# Shaping a nanobody interface against a carrier domain-containing protein

The target was a carrier domain-containing protein from Actinomycetes.

Target sequence: MTAPWDSAFESILRSVLRTLSDAEPLRADLELAAAGLDSMASVELLLMLEETYGVEIPDELLQPVTFATAGSLWQAVSGLPSAEPRA

Starting nanobody sequence: QWQLVESGGGLVQAGGSLRLSCTASGFTFKDFYLGWYRQTAGNEREWVAFIRSDALKLYADSVKGRFTISRDNAKNTVYLQMNSLKPEDTAVYYCAAFAKGRGSLQHWGQGTPVTVSS

This is the structural model for those sequences.
């Protein structure tokens, strides 16, 4: 089954999920906390996703369910309108 | 010109409190996420606290329950209230601003030293 996301999303997640080996597939049902997502990694992930996809993730989406799996995070990010570009 | 200026650092006895302030000029905090970091000699800069909104504040495990981050967008100021200070909290404290949607656009303050004596 192909991942629902692009290679940029996968690279970002792998950069903050320190316990995920390079050989493990990044599955949509991967529980991010179990793969090493802590509070520091969550801040880094937020900043990288917003810059990469040009989005502002609203506070109401920053809930435990949104960050539960790679799939739920992708759905939240991919459904957002683009942020205003810098001039 | 971007500028972040920290204040409120100093020498305090263990168990004491300090309130750090960081004020921006040249930009408006409402368009930025804010954080506090600290650095001891010979070590990498360590994250301390992050505030996105009044509803979303995050802390390093080592400071949870003792430190509180807050922001006042009208004054372009972010605060770090540090209670129950320990000698291990001795460091230079930096505030940082990260542009919403452009996290690589960052501003850092010059740092304010905090020394906690036993």
């Amino acid at each position: 089954m192909t991942a629902p996301w692009d290679s940029a999303f996968e690279s970002i997640l792998r950069s903050v999920l320190r316990t995920l080996s390079d050989a493990e597939p990044l599955r949509a049902d991967l529980e991010l906390a179990a793969a090493g997502l802590d509070s520091m990694a969550s801040v880094e992930l937020l900043l990288m996703l917003e810059e990469t996809y040009g989005v502002e993730i609203p506070d109401e989406l920053l809930q435990p369910v949104t960050f539960a799996t790679a799939g739920s995070l992708w759905q939240a990010v991919s459904g957002l309108p683009s942020a205003e570009p810098r001039a | 010109q971007w500028q972040l200026v920290e204040s409120g650092g100093g020498l305090v006895q263990a168990g004491g409190s300090l309130r750090l302030s960081c004020t921006a000029s040249g930009f408006t905090f409402k368009d930025f996420y804010l954080g506090w970091y600290r650095q001891t000699a010979g070590n990498e800069r360590e994250w301390v606290a992050f505030i996105r909104s009044d509803a979303l504040k995050l802390y390093a495990d080592s400071v949870k329950g003792r430190f509180t981050i807050s922001r006042d967008n009208a004054k372009n100021t972010v605060y770090l209230q540090m209670n129950s200070l320990k000698p291990e909290d001795t460091a230079v404290y930096y505030c940082a601003a990260f542009a919403k949607g452009r996290g690589s656009l960052q501003h850092w303050g010059q740092g304010t030293p905090v020394t906690v004596s036993s």

None of these binders was made or tested, and all structures and binding effects are predictions.

## The binder's CDR2 and CDR3 loops

The first mutant carried F50->R + G103->F, and its predicted binding suffered. It put a charge in place of an aromatic ring in CDR2 and a ring in place of a flexible glycine in CDR3. Neither it nor the starting design could be placed reliably on the target, so contacts could not explain the result. The starting design remained the current lead.

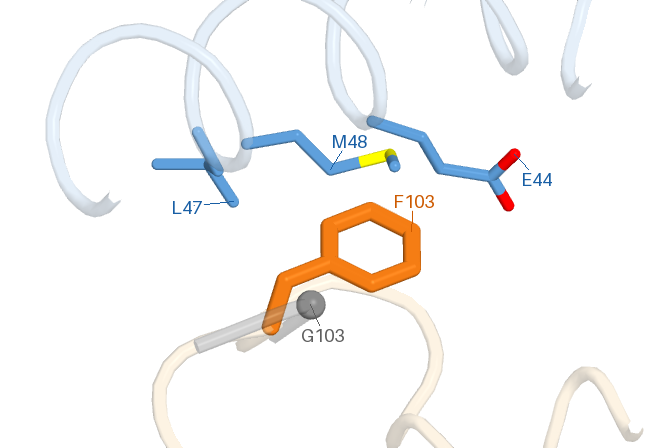
G103->F near target L47 and M48, with the old binder laid onto the new pose, the old side chain in gray, the new one in orange and target residues in blue. Only one of the repeated predictions is pictured each time, with dashes for its possible hydrogen bonds; the discussion ignores those that don't recur across predictions.

L56->F + G101->R seemed to help binding in the model. A well-defined pose appeared, with binder F56 resting against target L62. Binder R101 lay along target V55 and E56, hydrogen-bonded to the backbone of G54 in the same loop, and used its own backbone to bond to target E50. Either mutation could have been responsible, and both were carried forward.

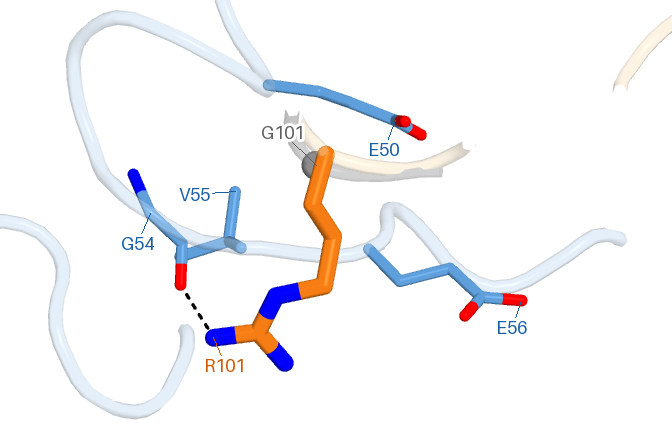
G101->R with target E50, G54, V55 and E56.

Predicted binding after S53->E + R102->H + G103->W was weaker. In the current lead, binder S53 hydrogen-bonded to target D59, while target E51 was grazed by binder R102 and bonded to the backbone of binder G103. The mutant had no dependable pose. A glutamate beside D59 may have been repelled, or the tryptophan may have been too large, but the effects could not be separated.

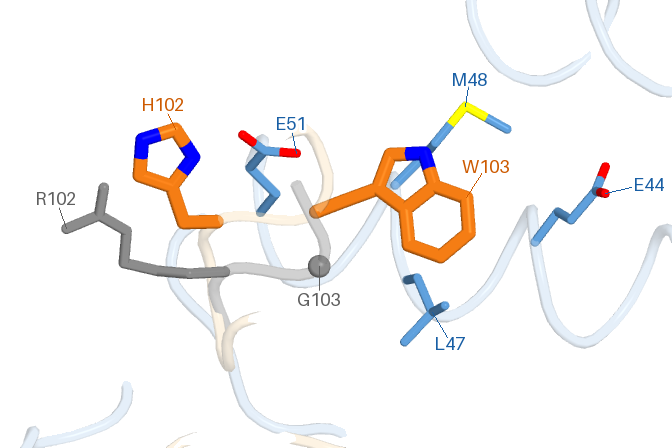
G103->W + R102->H with target E44, L47, M48 and E51.

In our computational screen, R52->K + F56->L + R102->N was predicted to strengthen binding. Binder R52 had formed salt bridges with target E50 and D59, bonded to the backbone of I57 and leaned on L62. Lysine kept all of this except the E50 bridge and added packing against target L46. Binder L56 met target D59 as well as L62, and binder N102, like the arginine before it, only brushed target E51. No single mutation could be credited, and all three entered the current lead.

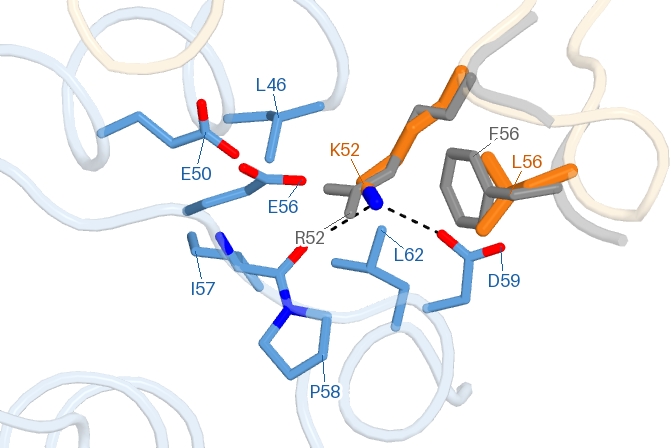
R52->K + F56->L with target L46, E50, I57, D59 and L62.

## The target's helical face, S39 to E51

With Y33->K + K52->V + F98->W, modelled binding suffered badly. Binder Y33, in CDR1, had lain against target L47 and E50 and hydrogen-bonded to the latter, and binder F98, in CDR3, had also covered L47. The mutant could not be positioned with confidence. Changing both rings plausibly disturbed that cover, and valine lacked the charged tip with which binder K52 had held target D59 and the I57 backbone.

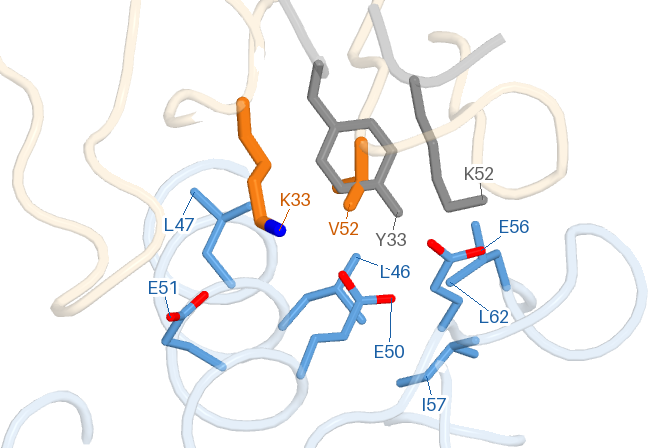
Y33->K + K52->V with target L46, L47, E50, I57 and L62.

F50->P + R101->K + S104->Y appeared to hurt predicted binding severely. In the current lead, binder F50 sat on target V43 and L46, binder R101 followed the target loop from G54 to E56, and binder S104 hydrogen-bonded to target E51. No reliable pose remained. Proline removed a broad nonpolar surface and may have strained the backbone, while tyrosine probably could not put its hydroxyl where serine's had been. Each mutation's share was unknown.

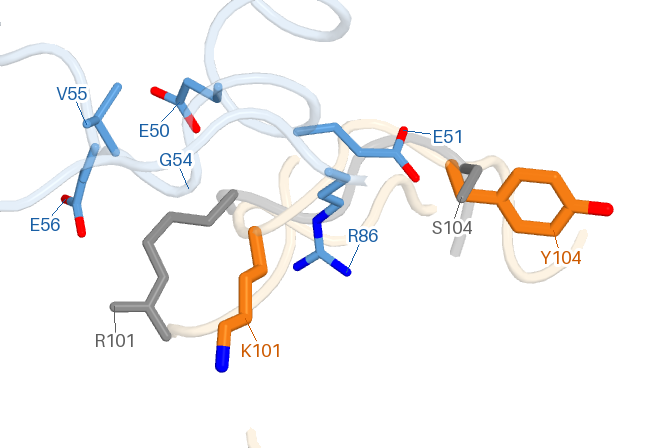
R101->K + S104->Y near target E50, E51 and G54 to E56, with the mutant laid onto the earlier design's pose.

Binding after S104->V was computed to be weaker. This CDR3 serine had hydrogen-bonded to target E51 through both its backbone and its side chain, whereas valine merely rested against the glutamate. A carboxylate is a good hydrogen-bond acceptor and gains little from a hydrocarbon neighbour, so this single mutation suggested that the polar contacts mattered. S104 stayed.

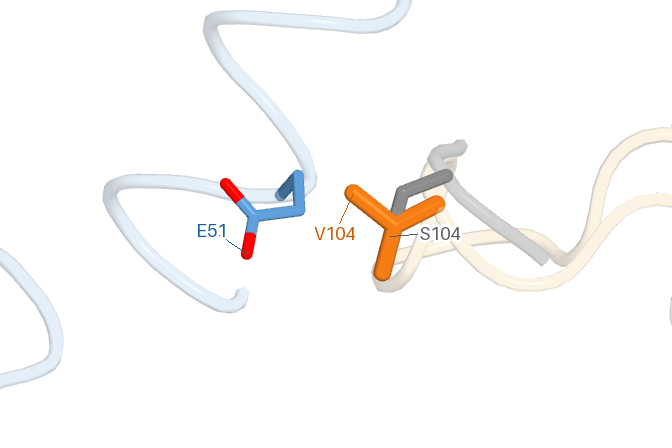
S104->V with target E51.

The screen predicted that L58->F + G103->F would weaken binding greatly. Both binder residues had made only glancing contact, L58 with target S39 and V43, and G103 with target L47 and E51. The mutant's placement was uncertain. A light contact need not mean there is room for a phenyl ring, and one or both rings may have crowded the helical face.

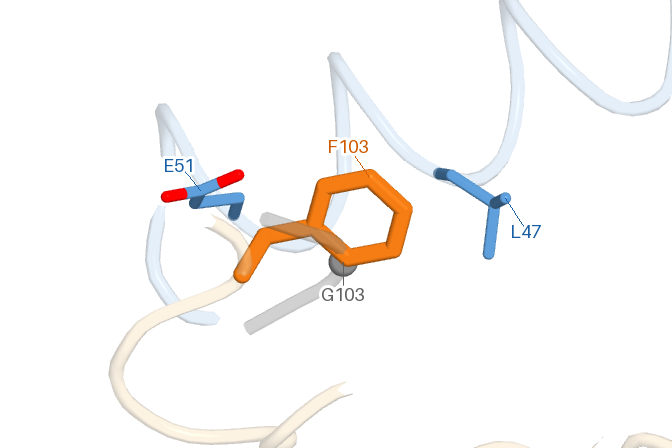
G103->F with target L47 and E51.

As for Y33->W + F50->Y + F98->Y, predicted binding fell sharply. The original binder rings had together covered target V43, L46 and L47, with Y33 also bonding to target E50. Although all three positions stayed aromatic, no convincing pose emerged. Tryptophan removed a bonding hydroxyl, and the new tyrosines added hydroxyls to rings that had faced nonpolar side chains. Aromatic character alone was apparently not enough for at least one of these positions.

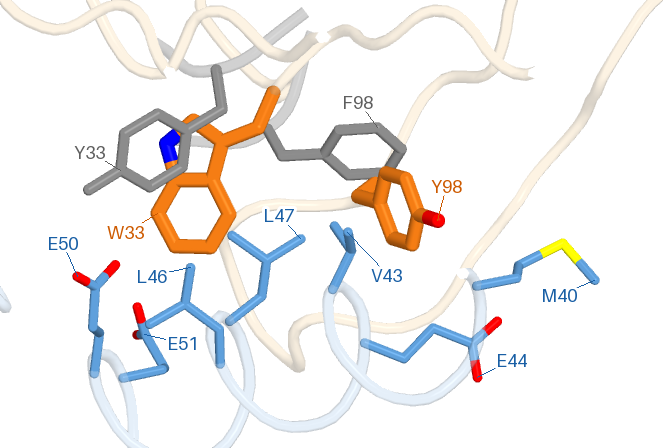
Y33->W + F98->Y with target V43, L46, L47 and E50.

## The target's stretch from E50 to L62

R101->G seemed to hurt binding in the model. The binder's backbone hydrogen bond to target E50 survived, as it needed no side chain, but the packing along target G54, V55 and E56 disappeared. In this background, the lost packing or glycine's extra flexibility may have carried a cost. The current lead kept R101.

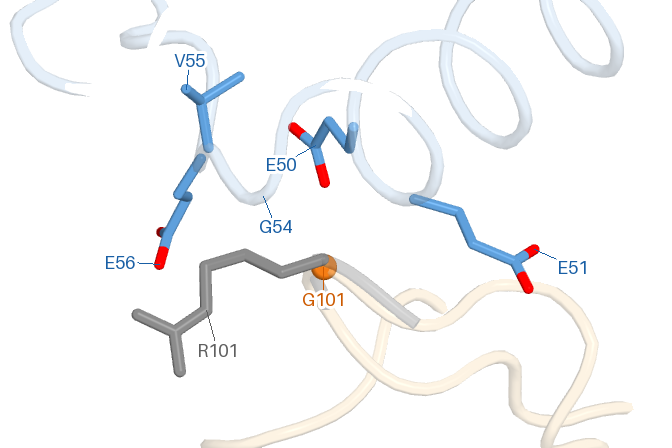
R101->G with target E50, G54, V55 and E56.

Predicted binding after L56->F was stronger. The CDR2 leucine had touched target D59 and L62, whereas phenylalanine met only L62. The contacts alone did not explain the gain, though a broad ring may have suited the target's nonpolar leucine better. Position 56 had previously changed only alongside others, so this mutant isolated its preference, and F56 returned to the current lead.

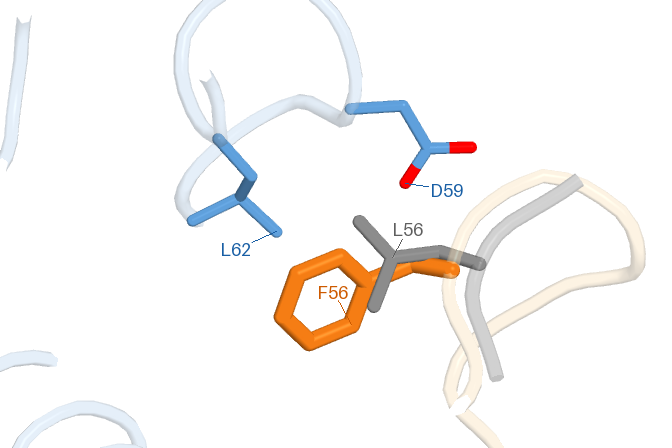
L56->F with target D59 and L62.

Screened again with F56 present, R101->G was predicted to leave binding about unchanged. Glycine once more kept the backbone bond to target E50 and gave up the packing on G54 to E56. Binder G103 also lost a backbone bond to target E51. These losses did not account for the neutral result, which suggested that the arginine's value depended on the rest of the binder. R101 was retained.

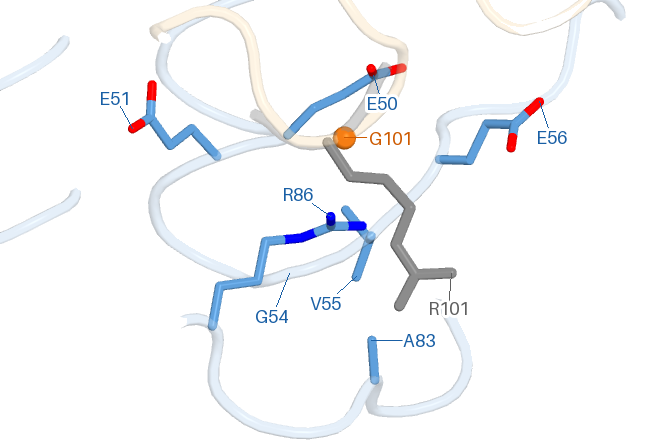
R101->G with target E50, E51, G54 to E56 and R86.

In the case of N102->Y, modelled binding was essentially unaffected. The CDR3 asparagine had only skimmed target E51, and tyrosine skimmed both E51 and target R86. A side chain so loosely engaged could probably change size with little consequence. The current lead kept N102.

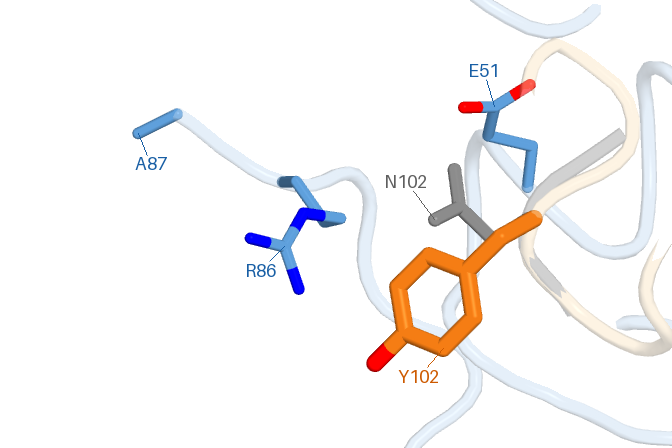
N102->Y with target E51, R86 and A87.

K52->F looked harmful to predicted binding. The binder's lysine had made a salt bridge with target D59, bonded to the I57 backbone and touched L62. Phenylalanine instead lay against target V43 and L46, and binder F50 lost its own contact with L46. The new ring seemed to give up specific polar interactions only to compete for a surface already covered. K52 stayed.

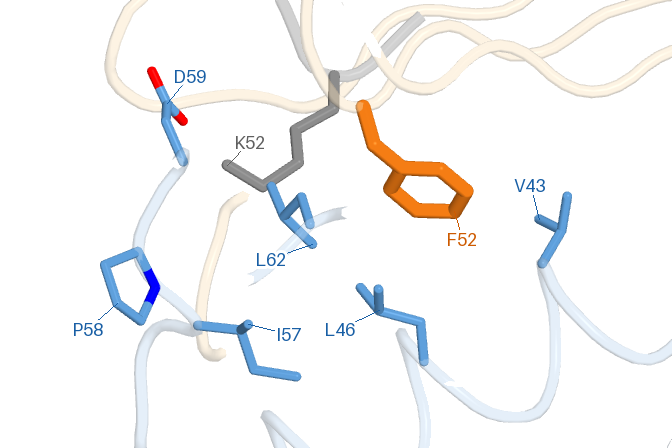
K52->F with target V43, L46, I57, D59 and L62.

## CDR3 beside target L47, E50 and E51

Binding after G103->P was predicted to be stronger. Glycine had offered a backbone hydrogen bond to target E51. Proline, which has no backbone NH, gave that up but nestled against target L47, E50 and E51, and binder F50 gained a contact with L47. The compact ring probably filled a small space and may also have stiffened CDR3 in a suitable shape. P103 joined the current lead.

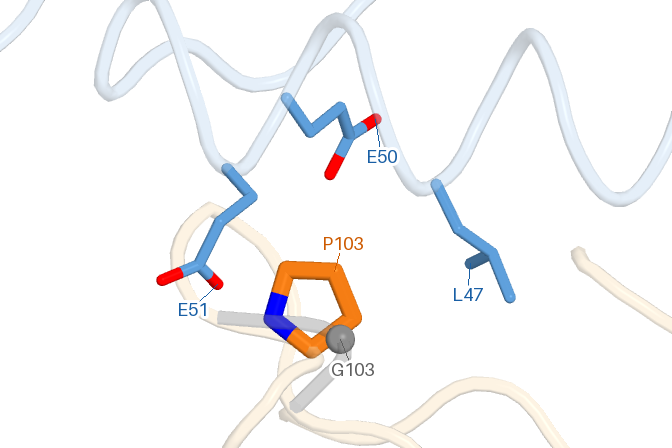
G103->P with target L47, E50 and E51.

In the screen, F50->S + R101->Y + S104->A was predicted to weaken binding by a wide margin. Binder F50 had spanned target V43, L46 and L47. Binder R101 had lined the target's G54 to E56 loop while bonding through its backbone to target E50 and R86, and binder S104 had held target E51. The mutant had no trustworthy pose, perhaps because it disturbed nonpolar and polar anchors at once, and it was set aside.

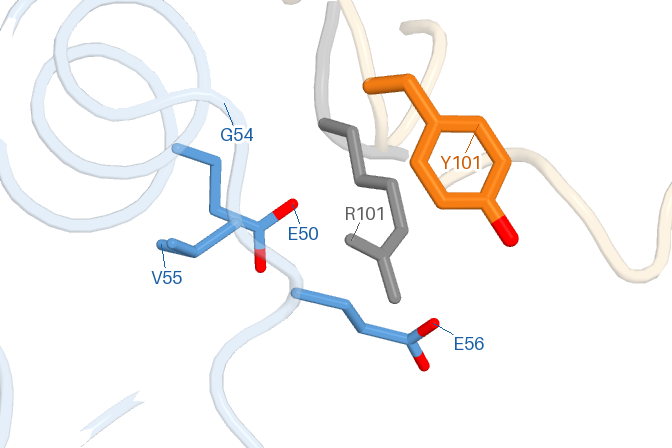
R101->Y near target E50 and G54 to E56, with the mutant laid onto the earlier design's pose.

## The whole interface

The best design overall differed from the start by R52->K + L56->F + G101->R + R102->N + G103->P. It was predicted to bind far better than the starting nanobody, with a confidently modelled interface.

Final sequence: QWQLVESGGGLVQAGGSLRLSCTASGFTFKDFYLGWYRQTAGNEREWVAFIKSDAFKLYADSVKGRFTISRDNAKNTVYLQMNSLKPEDTAVYYCAAFAKRNPSLQHWGQGTPVTVSS

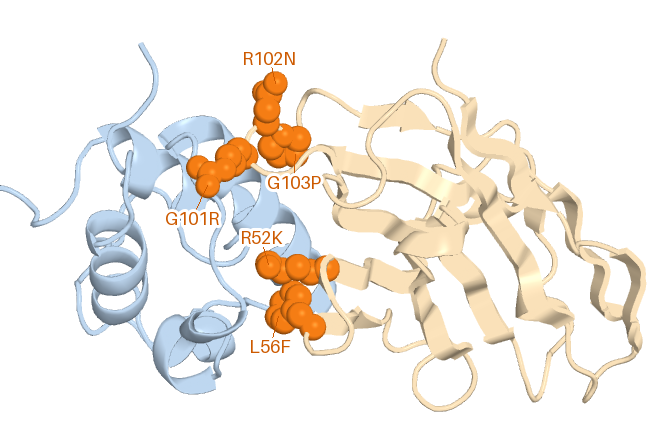
The whole final complex, with the target in pale blue, the binder in pale orange and the side chains that differ from the start as orange spheres.

The predictions favored a closely fitted, largely aromatic surface over the target's nonpolar helical face. Binder Y33, F50 and F98 together covered target V43, L46 and L47, with the Y33 hydroxyl available to target E50. The binder's framework W47 lay on target S39, M40 and V43, and binder L58 also met V43. Single mutations favored phenylalanine over leucine at binder position 56, against target L62, and proline over glycine at 103.

Around that patch, the predictions favored polar partners for the target's acidic residues. The clearest cases were binder K52, reaching target D59 and the I57 backbone, and the small hydroxyl of binder S104 at target E51. Binder S53 also bonded to D59, and binder K100 formed a salt bridge with target E56, though neither was mutated alone. Arginine at binder position 101 outperformed glycine in only one of two backgrounds, and position 102 accepted asparagine or tyrosine.

The predictions argued against trading binder K52 or S104 for the nonpolar residues tried. Less certainly, because the evidence came from combined mutations, they also disfavored large aromatics at 103, an acidic residue beside target D59, and replacements for the rings of binder Y33, F50 and F98.